# Substitutions in a minibinder against chorismate mutase AroH

An arginine near the C-terminus of Bacillus subtilis chorismate mutase AroH stands out in this binding site, offering both a charged tip for polar partners and a hydrocarbon stem for nonpolar ones. Facing it is an 81-residue helical minibinder. All structures and binding outcomes here come from computer prediction, not from experiment.

Target sequence: MMIRGIRGATTVERDTEEEILQKTKQLLEKIIEENHTKPEDVVQMLLSATPDLHAVFPAKAVRELSGWQYVPVTCMQEMDVTGGLKKCIRVMMTVQTDVPQDQIRHVYLEKVVVLRPDLSLTKNTEL

Starting binder: GEEEIREAREEMNKLDPDKFGSLSYKELKEVNAFASPISIRLIFLIKEALASGAPKEEIALLKRMRKEMARILDYLLNFLV

That arginine, R116, meets binder helix 4, while helix 3 runs from the target's G83 loop past P117, D118 and L121. Residues numbered above 81 are the target's; the rest are the binder's unless stated otherwise. Each round begins from the best design so far.

Round 1. S to L at position 36 and D to Y at position 74 replace a serine touching P117 and an aspartate salt-bridged to R116. The pair is predicted to be deleterious. No reliable bound arrangement emerges, perhaps because one or both larger side chains crowd the interface.

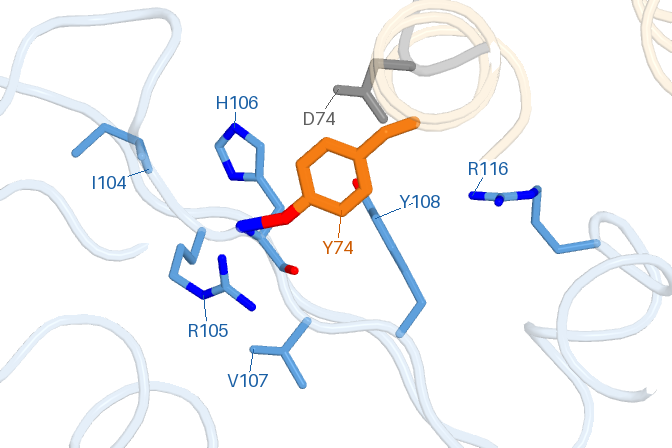
D to Y at position 74 is shown near H106, Y108 and R116, with the old side chain gray, the new one orange and target residues blue. Here and below, any dashes link polar atoms that lie close in one sampled model; a bond that most other predictions lack is treated as absent in the text.

Round 2. Helix 3 takes Y to E at position 25 and I to R at position 43. Y25 lies against target V81, G83 and G84, and I43 against D118, L121, T122 and L127. The result is a poorer predicted binder, with no dependable placement. Charges may be ill suited to these packing roles.

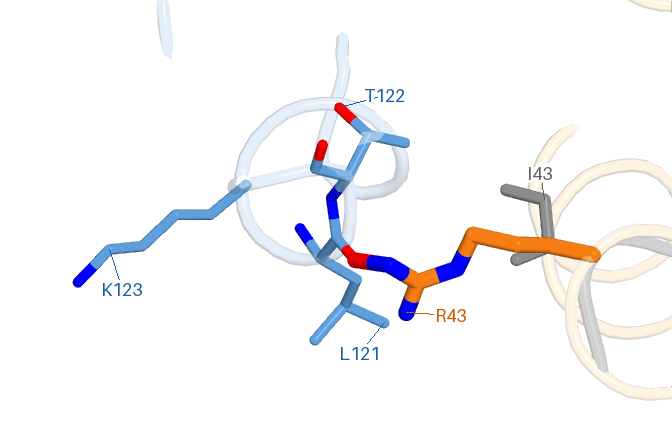
I to R at position 43 appears near target L121, T122 and K123, with the old binder laid onto the new pose.

Round 3. L to I at position 73 alters a helix 4 residue resting on R116. This is predicted to be deleterious, and the binding geometry becomes uncertain. Isoleucine branches closer to the backbone, which may fit this spot less well.

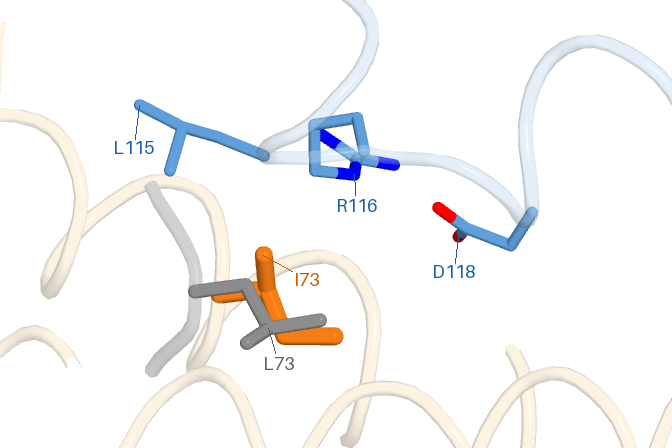
L to I at position 73 is shown with target L115, R116 and D118.

Round 4. N to W at position 32 comes with K to P at position 67. N32 hydrogen-bonds to the L115 backbone, and K67 forms a salt bridge with D102. The variant is a poorer predicted binder and cannot be placed reliably. Tryptophan's bulk or proline's disruption of helix 4 could be responsible.

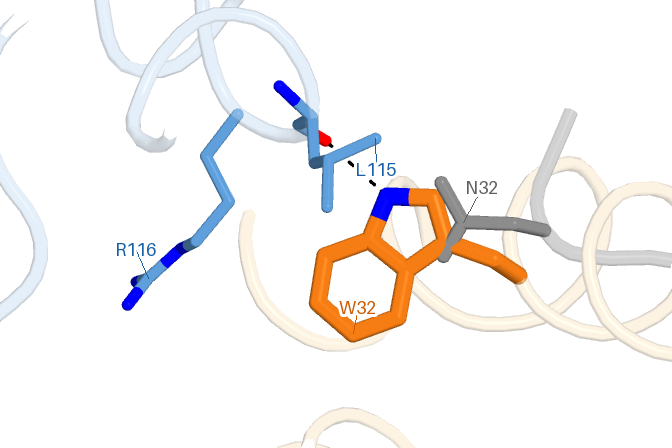
N to W at position 32 is shown beside target L115 and R116.

Round 5. Y to T at position 25 and D to Y at position 74 change the ring against the G83 loop and the charged partner of R116. Together they are predicted to be deleterious. Without a trustworthy complex, neither substitution can be singled out.

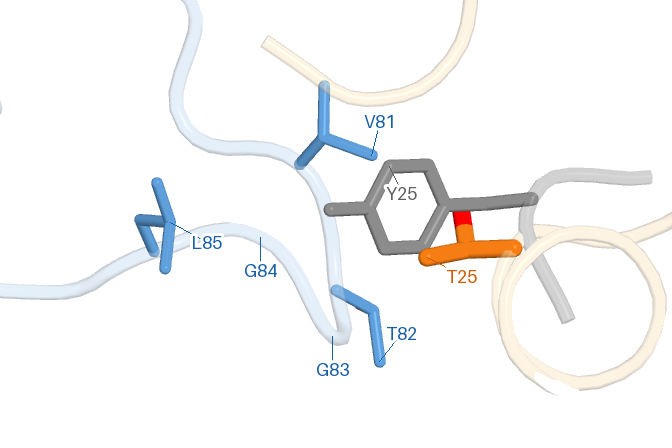
Y to T at position 25 faces target residues V81 through L85.

Round 6. L to D at position 73 swaps the leucine on R116 for an acid. A poorer predicted binder results, its contacts unresolved. Aspartate might attract R116, but it is short, favors helices weakly and could be repelled by D118.

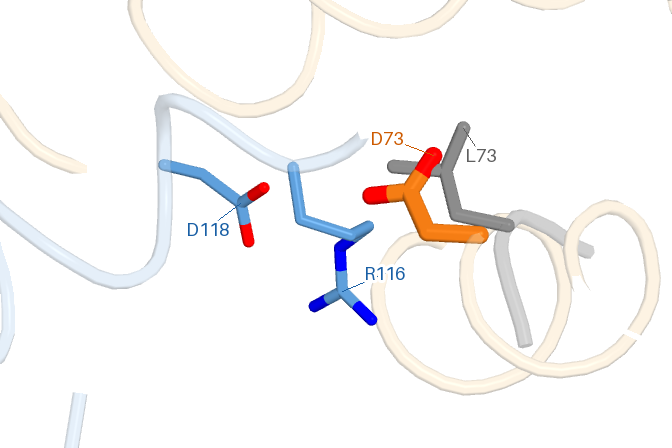
L to D at position 73 appears with target R116 and D118.

Round 7. S to N at position 39 and D to Q at position 74 replace a hydrogen-bond partner of D118 and the salt-bridge partner of R116. The combination is predicted to be deleterious. The modelled complex is too uncertain to show why, though both side chains grow longer.

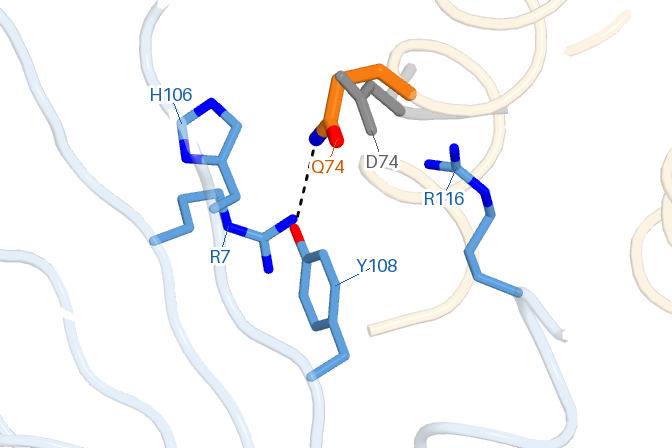
D to Q at position 74 is shown among target R7, H106, Y108 and R116.

Round 8. S to D at position 39 changes only the serine bonded to D118. It is predicted to be neutral and is not kept. D39 still touches D118 despite their like charges, suggesting that the serine's hydrogen bond is dispensable.

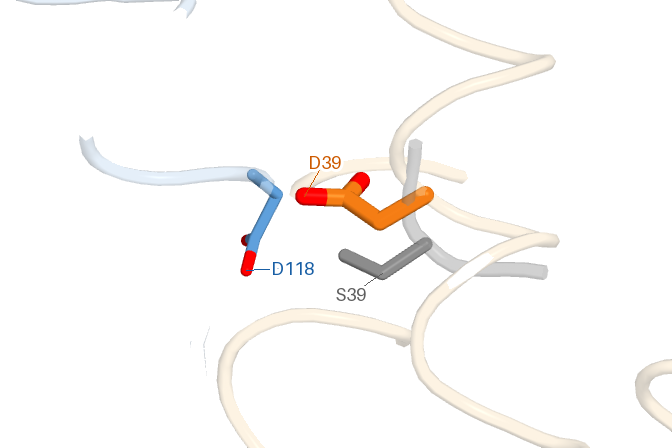
S to D at position 39 is shown next to target D118.

Round 9. Y to S at position 25 shrinks the residue on the G83 loop, while I to Y at position 40 enlarges one touching P117, D118 and L121. This design is a poorer predicted binder, with no convincing docked position. Lost loop packing and crowding near P117 are both plausible causes.

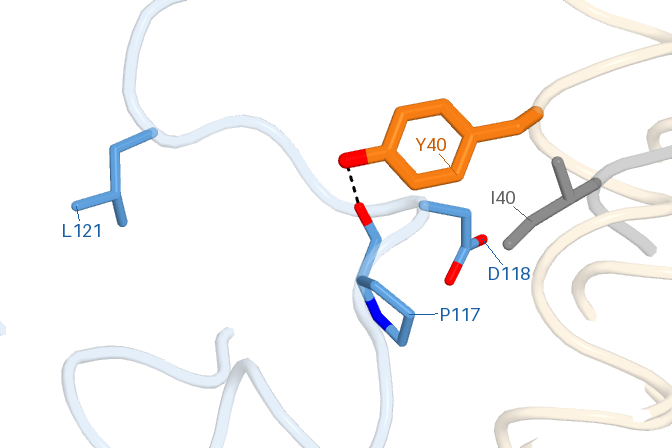
I to Y at position 40 appears with target P117, D118 and L121.

Round 10. E to A at position 4 and E to K at position 11 alter helix 1 residues that make no lasting target contact. The pair is predicted to be neutral, so the starting sequence remains the best design so far. Neither new residue engages the target, which probably explains the result despite some contact shifts elsewhere.

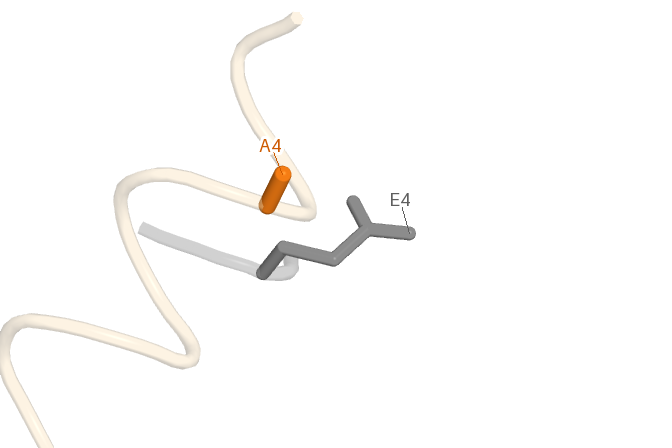
E to A at position 4 is shown with no target residue close enough to draw.

Round 11. A to N at position 70 replaces a helix 4 alanine that only grazes R116. The variant is a better predicted binder and is carried forward. N70 hydrogen-bonds to R116, and D74 gains contact with H106. The amide likely helps by reaching a polar group that alanine cannot bond with.

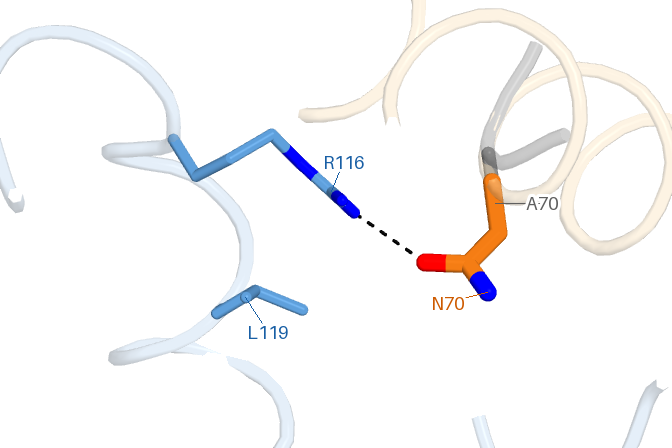
A to N at position 70 is shown with target R116 and L119.

Round 12. S to V at position 36 accompanies L to M at position 77. S36 touches P117; L77 nestles against Y108, L115 and R116, its backbone hydrogen-bonded to target R7. The pair is predicted to be strongly beneficial, and both are kept. The new residues retain the same partners, so the contacts do not explain the gain. Valine may suit the nonpolar proline ring, and flexible methionine may fit more snugly.

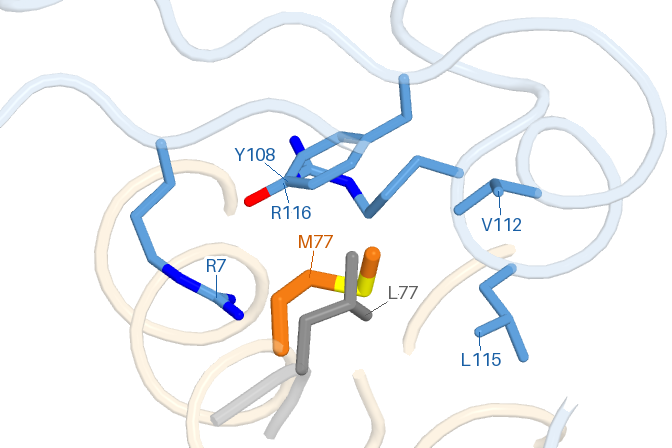
L to M at position 77 sits among target R7, Y108, V112, L115 and R116.

Round 13. Y to H at position 25 and L to Q at position 73 change the ring touching G83 and G84 and the leucine on R116. This slightly better predicted binder becomes the best design so far. H25 hydrogen-bonds to the G83 backbone, while Q73 stays against R116 and bonds to D118, which loses its bond to S39. Either new interaction could supply the small gain.

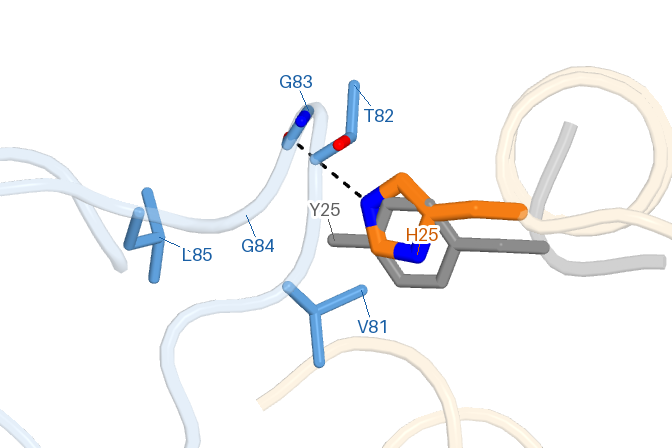
Y to H at position 25 faces target residues V81 through L85.

Round 14. I to Y at position 43 is paired with Q to K at position 73. I43 contacts D118, L121 and T122, and Q73 spans R116 and D118. The outcome is a far poorer predicted binder. Y43 touches L121 and L127 but leaves D118 and T122; K73 forms a salt bridge with D118 but brings positive charge beside R116. Altered packing, repulsion or both may outweigh the new bridge.

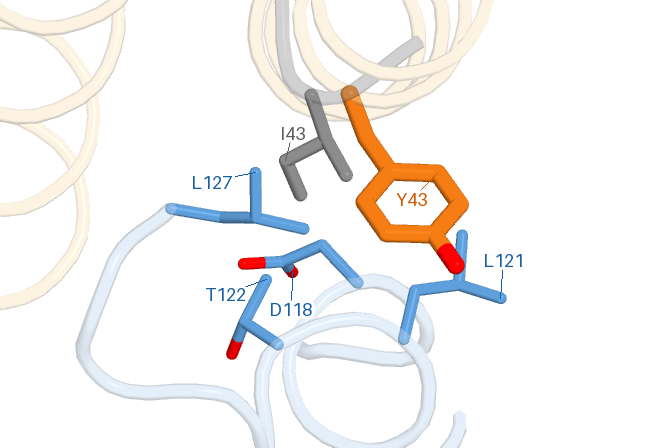
I to Y at position 43 is shown with target D118, L121, T122 and L127.

Round 15. V to S at position 36 reverts the residue on P117, and L to E at position 61 changes one with no persistent target contact. These substitutions are predicted to be deleterious. S36 still touches P117 and E61 stays off the target, while Q73 loses its bond to D118. A preference for valine would fit, but losing L61 could also unsettle the binder's fold.

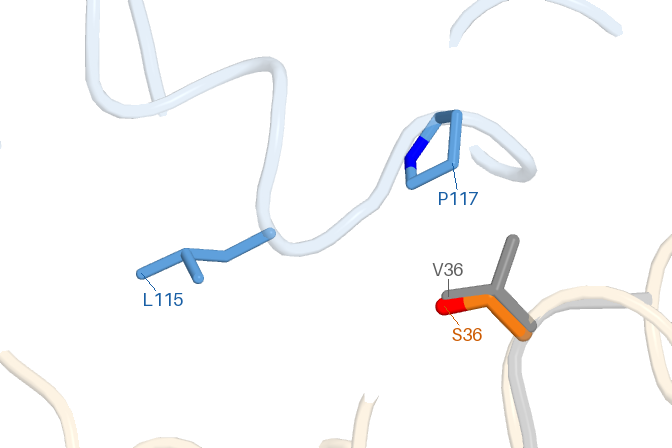
V to S at position 36 appears beside target L115 and P117.

Round 16. D to N at position 74 removes the charge from a residue that touches H106 and salt-bridges R116. The substitution is predicted to be neutral and is not adopted. N74 keeps the H106 contact and hydrogen-bonds to R116, so a similarly sized polar group appears sufficient in this design.

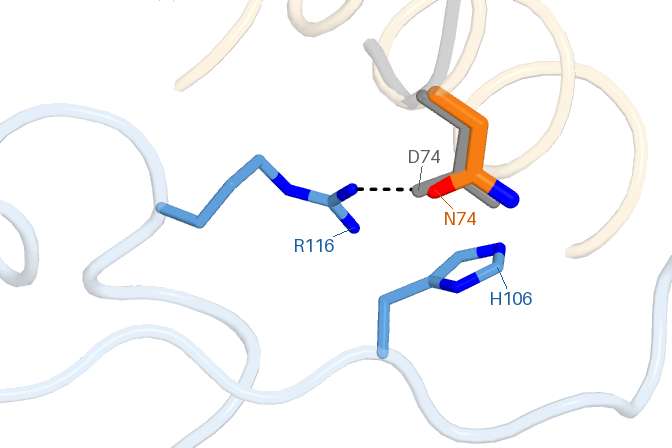
D to N at position 74 is shown with target H106 and R116.

Round 17. N to D at position 70 puts an acid in place of the amide bonded to R116. The design is a poorer predicted binder. D70 makes a salt bridge with R116 but lies near negative D118, and binder contacts with L127 are lost. Repulsion from the neighboring acid may cost more than the bridge provides.

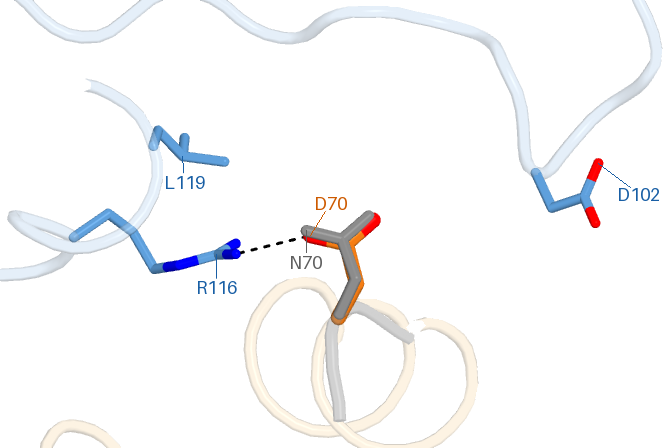
N to D at position 70 appears with target D102, R116 and L119.

The best design overall comes from round 13. Carrying H25, V36, N70, Q73 and M77, it is a far better predicted binder than the start, with a confidently modelled interface.

Final binder: GEEEIREAREEMNKLDPDKFGSLSHKELKEVNAFAVPISIRLIFLIKEALASGAPKEEIALLKRMRKEMNRIQDYLMNFLV

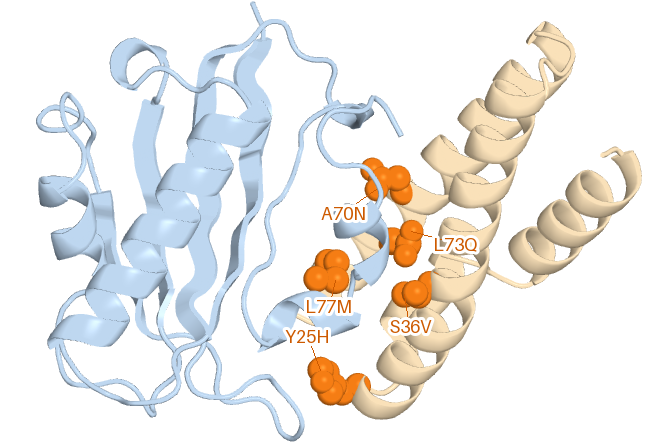
The final complex shows the target in pale blue and the binder in pale orange, with side chains that differ from the start as orange spheres.

The predictions favor a binder that surrounds R116 while accommodating its oppositely charged neighbor, D118. On helix 4, that means a neutral amide at position 70, the only gain traced to a single substitution, and a short polar residue, D or N, at 74. Position 73 accepts glutamine or leucine. Methionine at 77, against Y108 and L115, and valine at 36, against P117, are favored as a pair. Helix 3 does best with a ring at 25 along the G83 loop and isoleucines at 40 and 43 beside L121, although these positions are only tested alongside others.

The predictions disfavor aspartate at 70 or 73 and isoleucine at 73. Less certainly, because the evidence comes from paired substitutions, they argue against lysine at 73, proline within helix 4, and bulkier replacements at 32, 40, 43 and 74.